# Sequence changes in a nanobody against an archaeal arsenate reductase

The target was a glutaredoxin-type arsenate reductase from Archaea, or possibly one domain of it. The site centred on the strand carrying its Glu, Val and Tyr run, together with neighbouring helices and loops.

Target sequence: MRLYHNPRCSKSRQALALLNERDIDFEVYLYLKVGISEDDIDLLSSLDGIIRKNDLEKDSNIDFSDNEEVSKLLKTQPKLLQRPILVLGDKAVIGRPPENILTLLHDA

Starting nanobody, a 121-residue VHH: QVQLVESGGGLVQAGGSLRLSCAASGFTSNKYEGYWYRQAPGKEREWVAAIGRSGRLTRYADSVKGRFTISRDNAKNTVYLQMNSLKPEDTAVYYCNVVVFPAKDYTEEYWGQGTQVTVSA

Modelled complex:
Amino acid sequence: MRLYHNPRCSKSRQALALLNERDIDFEVYLYLKVGISEDDIDLLSSLDGIIRKNDLEKDSNIDFSDNEEVSKLLKTQPKLLQRPILVLGDKAVIGRPPENILTLLHDA
Amino acid sequence: QVQLVESGGGLVQAGGSLRLSCAASGFTSNKYEGYWYRQAPGKEREWVAAIGRSGRLTRYADSVKGRFTISRDNAKNTVYLQMNSLKPEDTAVYYCNVVVFPAKDYTEEYWGQGTQVTVSA
């Protein structure tokens, strides 16, 4: 289980706190430092709202319904990834609000 | 106070191997992420490898995949970099880097002093 985390983002820090309170085994994934995991890229590209559209260059013609275009965008510009994200196996949840990540903890 | 001390650098011929160690002291827990960076002369510091707090999640820069292995021994608070099939391009100062989240709104980052790796043709 891994949390895609940006320490500069308040919602990401709230998600980290929620996991720390529960004494569960998880990894903190600093995607701005090491890039988005190749193992997760297809799963993340399928999530609605995964791209931070406000951070796009204004003349971008991105088909957000095309997972390959989203995947290429995330590989080249990891700062565009919506955060926080909790990944567990083949499932992922965007933590907006941060409490949404807790829905994955019910799938034992 | 947290301190990071790298060791294991040296001179090696191309195709050879080295194992770097990063001994961490002053930690209150093993809940930290570990990283290796390197800086060649005249170049910017670049990320090499990362390891998660459990030791199960690892990541590598494309230039070192399949040749380098990051690992950790949490009982010793030590992070390792096994470097195999070394190339002259791997010549650099290697830095250990650790990130810790001691409180909700607080992040701490620590760096070692570096250890020189020189790969001769």

Both chains are numbered sequentially, without an antibody numbering scheme. Every structure and outcome here was computed, so effects on binding are plausible estimates rather than measurements. Each variant was compared with the parent sequence, meaning the best design up to that point. Substitutions always refer to the binder.

## 1. Y35Q/V99W

Tyr35 in CDR1 lay against target Lys33 and Val34, and Val99 in CDR3 against target Leu30. Replacing both gave a large predicted loss. The model could not place the binder reliably, so neither substitution could be blamed individually.

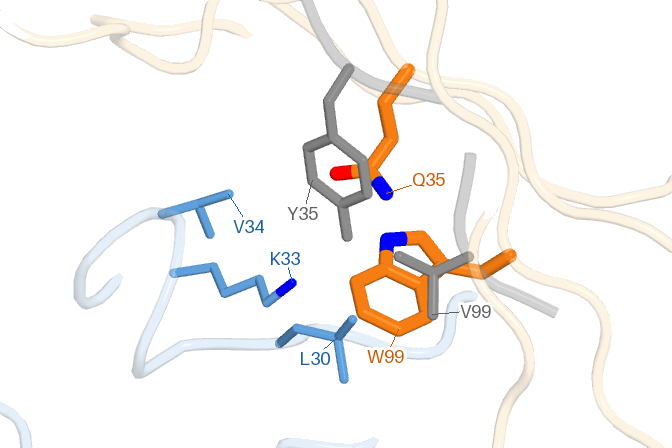
Y35Q/V99W near target Leu30, Lys33 and Val34, with old side chains in gray, new ones in orange and target residues in blue. These views use one predicted model apiece and draw its polar contacts as dashes; some don't hold up in repeat predictions, and the text doesn't count them.

## 2. V99F

Here only Val99, the neighbour of target Leu30, changed. The variant scored far below the parent sequence, again without a dependable binding mode. An aromatic ring was probably too bulky for the space valine occupied.

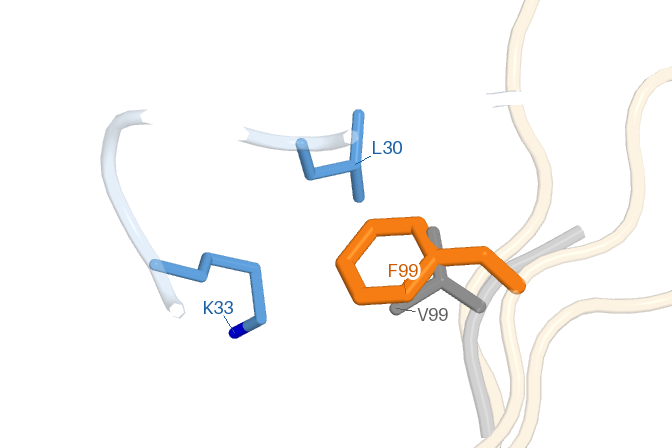
V99F beside target Leu30 and Lys33.

## 3. E33Q

Glu33 in CDR1 rested against target Val28. With glutamine there, predicted affinity increased, and this became the parent sequence. Gln33 kept the contact and added a hydrogen bond to the Val28 backbone. An amide can donate to a backbone carbonyl where a carboxylate cannot, and shedding negative charge near target Glu27 may also have helped. In CDR2, Arg53 and Ser54 gave up backbone hydrogen bonds to Glu27 and bonded to target Asn20 and Asp25, respectively.

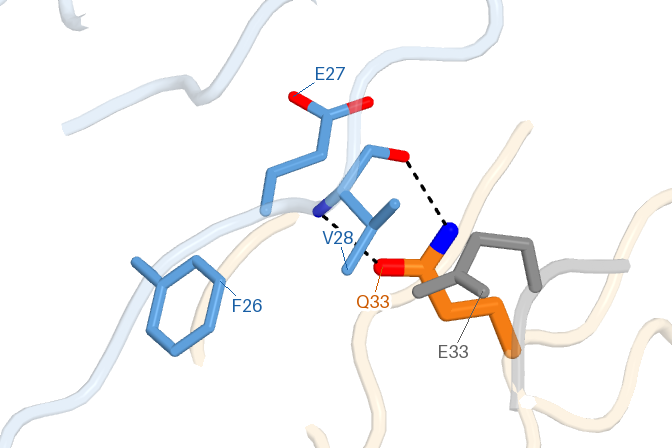
E33Q beside target Phe26, Glu27 and Val28.

## 4. Q33D/Y106T

Gln33 held that bond to target Val28, while Tyr106 in CDR3 contacted target Pro7, Arg8 and Arg13. The modelled interface deteriorated, and the pair was dropped. The binder moved, leaving Asp33 only grazing the strand and Thr106 grazing target Leu16. Aspartate is shorter and lacks the amide donor, a plausible cause, although it was not tested alone.

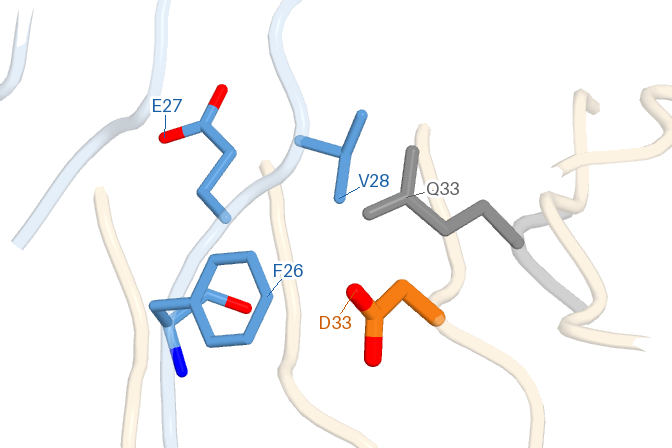
Q33D beside target Phe26, Glu27 and Val28.

## 5. V99Y/F101I/E109Q

In CDR3, Val99 touched target Leu30, Phe101 lay across target Leu16, Val28 and Leu30, and Glu109 formed a salt bridge with target Lys33. The result was a large predicted loss, with no trustworthy placement. Another aromatic at position 99 might have been enough, given variant 2.

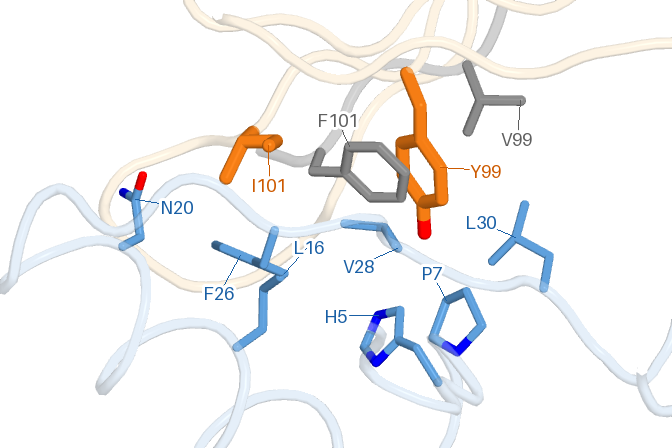
V99Y/F101I among target residues including Leu16, Val28 and Leu30.

## 6. Y35R/R56H/Y106T

Tyr35 leaned on target Lys33, Arg56 in CDR2 paired with target Asp25, and Tyr106 still met target Pro7, Arg8 and Arg13. This combination scored above the parent sequence and replaced it. The binder settled differently, with Arg35 hydrogen-bonding to the target Val28 backbone and binder Lys31 forming a salt bridge to target Asp23. His56 and Thr106 made only marginal contact. The new placement may explain the gain, but no single substitution could be credited.

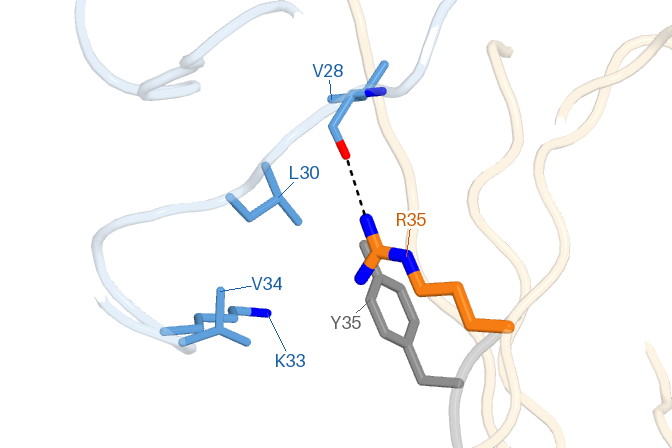
Y35R near target Val28, Leu30, Lys33 and Val34.

## 7. L57D

Leu57 in CDR2 covered target Asp25 and Phe26. Predicted affinity decreased with aspartate, so leucine stayed. Asp57 sat near the equally negative Asp25, and binder Ser54 lost a backbone hydrogen bond to that residue. Repulsion and lost packing probably outweighed a new salt bridge from binder Arg35 to target Glu27.

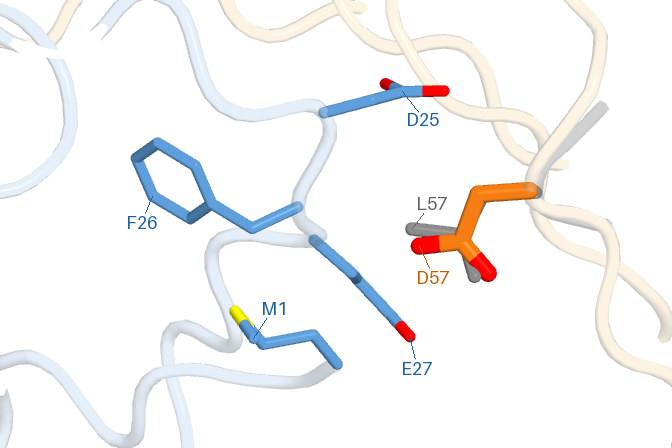
L57D beside target Asp25, Phe26 and Glu27.

## 8. R35T/H56R

Arg35 bonded to the target Val28 backbone, and His56 just brushed target Asp25. The modelled interface improved, making this the parent sequence. Thr35 had no persistent contact, the restored Arg56 only skimmed Asp25, and several polar interactions disappeared, including binder Lys31 with target Asp23. The contacts did not explain the gain.

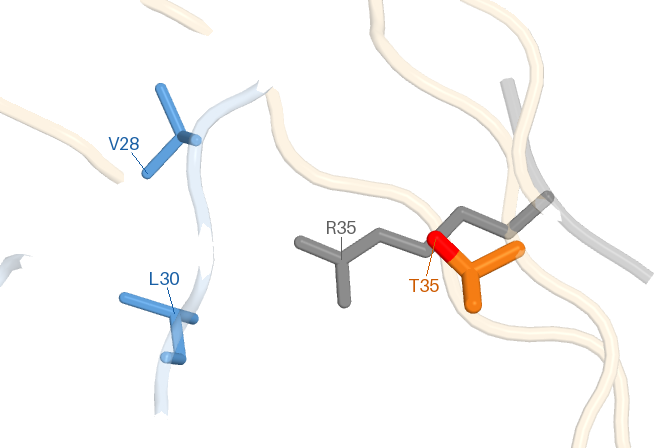
R35T near target Val28 and Leu30.

## 9. G34V/T35Y/L57D

Gly34 and Thr35 in CDR1 made no lasting contact, whereas Leu57 now spanned target Asp25, Phe26 and Glu27. The variant scored below the parent sequence. In a shifted arrangement, Tyr35 reached target Leu30, Lys33 and Val34, while binder Val34 stayed clear of the target. Asp57 paired with target Arg2 but also approached Glu27, which may have offset the salt bridge. The bonds from binder Arg53 to Asn20 and Ser54 to Asp25 were lost.

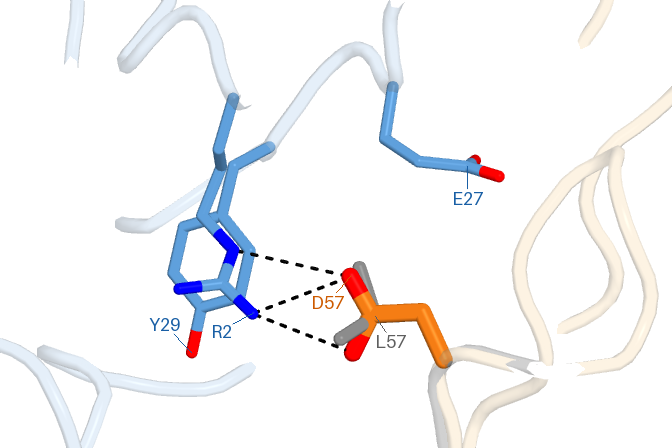
L57D near target Arg2, Glu27 and Tyr29, with the old binder laid onto the new pose.

## 10. T35Y/L57D/A103Y

Neither Thr35 nor Ala103 in CDR3 touched the target consistently, and Leu57 lay along target residues 25 to 27. The outcome was a predicted loss. The binder moved again, with Tyr35 against target Lys33 and Val34, Asp57 between Arg2 and Glu27, and Tyr103 hardly reaching target Asn20. The same two CDR2 hydrogen bonds vanished, suggesting that the substitutions shared with variant 9 drove the rearrangement.

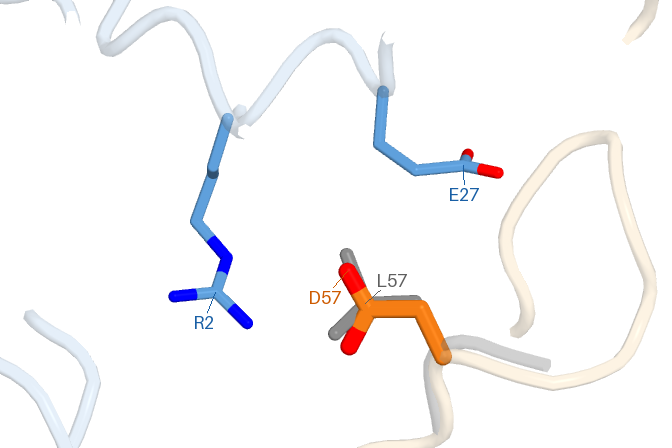
L57D near target Arg2 and Glu27, with the old binder laid onto the new pose.

## 11. T35Y/L57D/V100A

The same pair, replacing the unengaged Thr35 and the strand-covering Leu57, was joined by a substitution at Val100, which had no regular target partner. Predicted affinity decreased sharply. Tyr35 and Asp57 scarcely reached the target, and binder Arg59 lost its bonds to target Ser37 and Asp39. Ala100 made no lasting contact either. Valine may have supported the shape of CDR3, though this was not isolated.

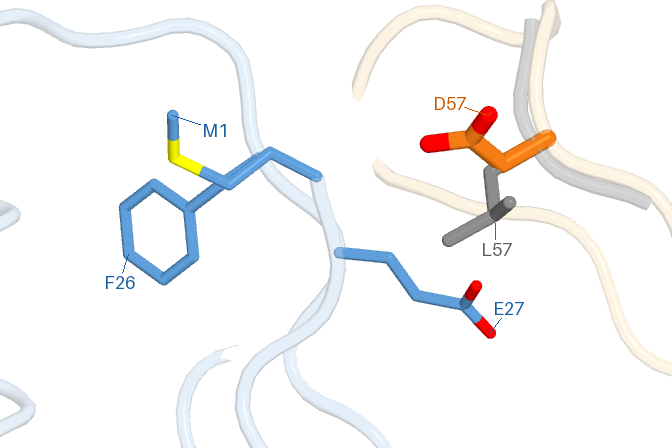
L57D near target Met1, Phe26 and Glu27, with the old binder laid onto the new pose.

## 12. L57D

Leu57, over target Asp25, Phe26 and Glu27, was now replaced alone in the current parent sequence. The modelled interface deteriorated. Asp57 retained contact only with Asp25, bringing two carboxylates together. As in variant 7, this acidic stretch seemed to prefer a neutral cover.

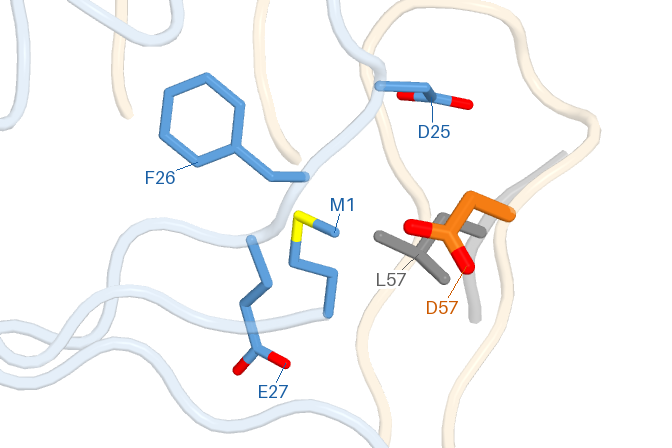
L57D beside target Asp25, Phe26 and Glu27.

## 13. R53T/S54L/T106L

Arg53 and Ser54 hydrogen-bonded to target Asn20 and Asp25, and Thr106 lightly touched target Leu16. The variant fell far below the parent sequence in predicted affinity. Thr53 and Leu54 made new contacts along target Asp23 to Phe26, while Leu106 found no stable partner. However, binder Arg59 lost target Ser37 and Asp39, and Leu57 lost Glu27. CDR2 may have gripped one end of the strand at the expense of the other.

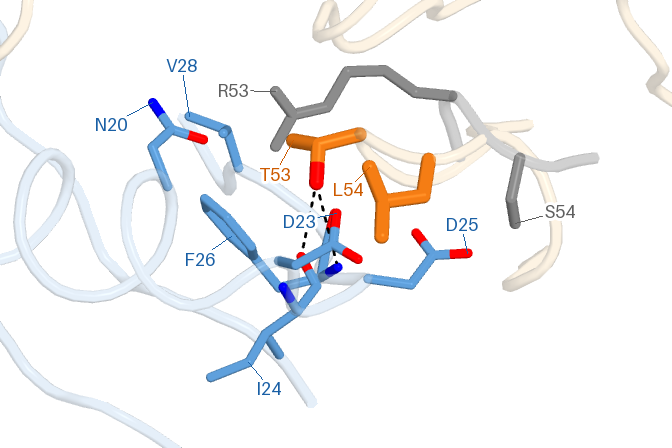
R53T/S54L near target Asn20 and Asp23 through Phe26.

## 14. F101L

Phe101 bridged target Leu16 and Val28. Leucine brought a large predicted loss. It kept Leu16 and gained a backbone hydrogen bond to target Asn20, but no longer reached Val28. Binder Lys104 also lost its hold on target Ala17. The ring was probably needed to span helix and strand and to position the rest of CDR3.

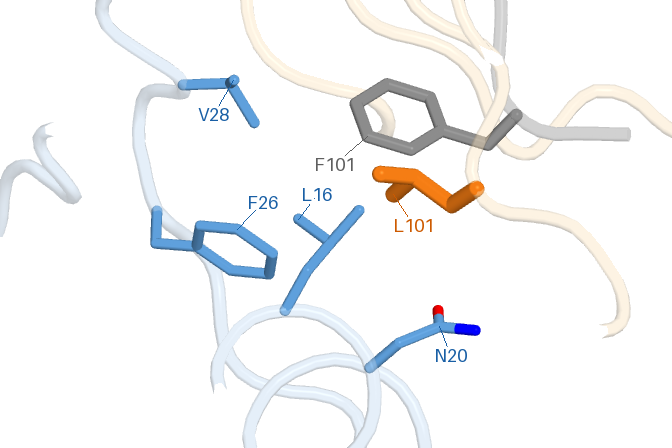
F101L among target Leu16, Asn20, Phe26 and Val28.

## 15. A50Q/T106I/T107S

All three original residues were peripheral: Ala50 near target Glu27, Thr106 near Leu16, and Thr107 near His5, Pro7, Leu16 and Val28. The modelled interface deteriorated markedly. Gln50 pressed against Glu27, Ser107 hydrogen-bonded to His5, and Ile106 remained marginal. Binder Leu57 lost Glu27, and Arg59 lost target Arg2 and Ser37. The larger Gln50 may have displaced them, but the substitutions were not separated.

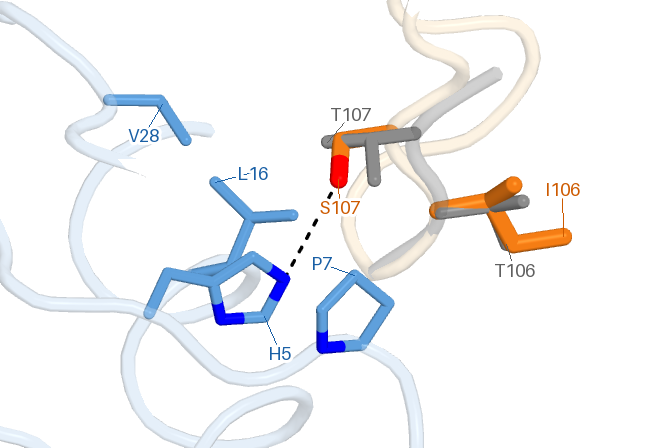
T106I/T107S near target His5, Pro7, Leu16 and Val28.

## 16. R53Y/L57M/E109I

Arg53 bonded to target Asn20, Leu57 covered target residues 25 to 27, and Glu109 touched target Leu30 while pairing with Lys33. The variant scored below the parent sequence. Tyr53 bonded to target Asp23 instead, Met57 touched only Asp25, and Ile109 kept Leu30 without the salt bridge. Any of these changes could have contributed.

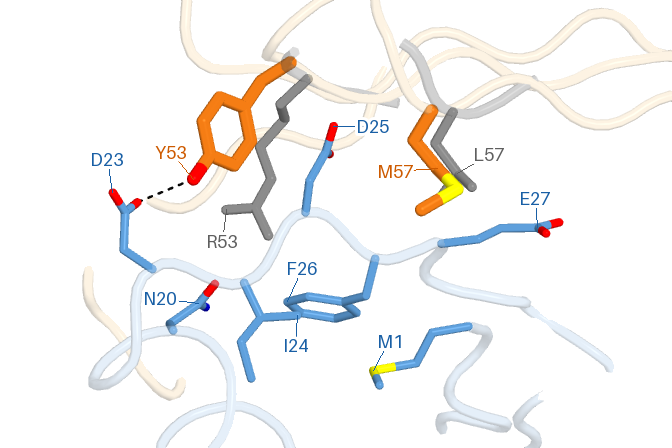
R53Y/L57M near target Asn20, Asp23, Asp25 and Glu27.

## The final design and what the target favors

Variant 8 was the best overall, scoring far above the start with a confidently predicted interface. Its net substitutions were E33Q/Y35T/Y106T.

Final sequence: QVQLVESGGGLVQAGGSLRLSCAASGFTSNKYQGTWYRQAPGKEREWVAAIGRSGRLTRYADSVKGRFTISRDNAKNTVYLQMNSLKPEDTAVYYCNVVVFPAKDTTEEYWGQGTQVTVSA

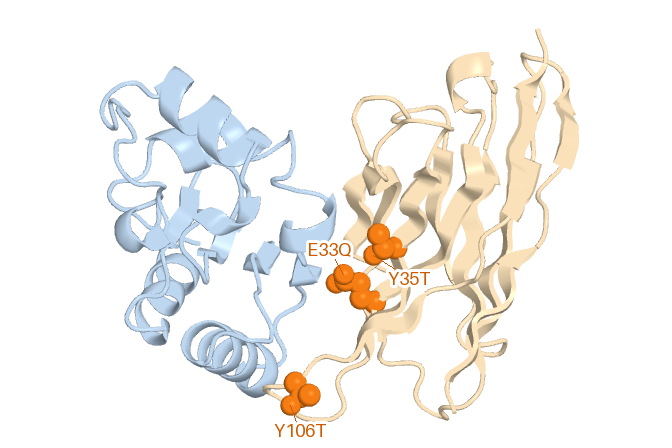
The final complex, with the target in pale blue, the binder in pale orange and side chains that differ from the start as orange spheres.

The predictions favored a neutral amide at binder position 33, bonding to the target Val28 backbone, and an aromatic ring at 101, spanning target Leu16 and Val28. These were supported by single substitutions, as were a compact valine at 99 and leucine over the acidic strand at 57.

Less directly, they favored keeping the polar partners around that core: binder Arg53 with target Asn20, Ser54 with Asp25, Arg59 with Glu27, Ser37 and Asp39, and Glu109 with Lys33. Binder Lys104 lay along the helix at target Ala17, Asn20 and Glu21. Threonine sufficed at 35 and 106, where little contact remained.

The choices to avoid were aromatics at 99, a smaller aliphatic residue at 101, and negative charge at 33 or 57. New contacts alone did not ensure a predicted gain, particularly when existing ones in CDR2 were lost.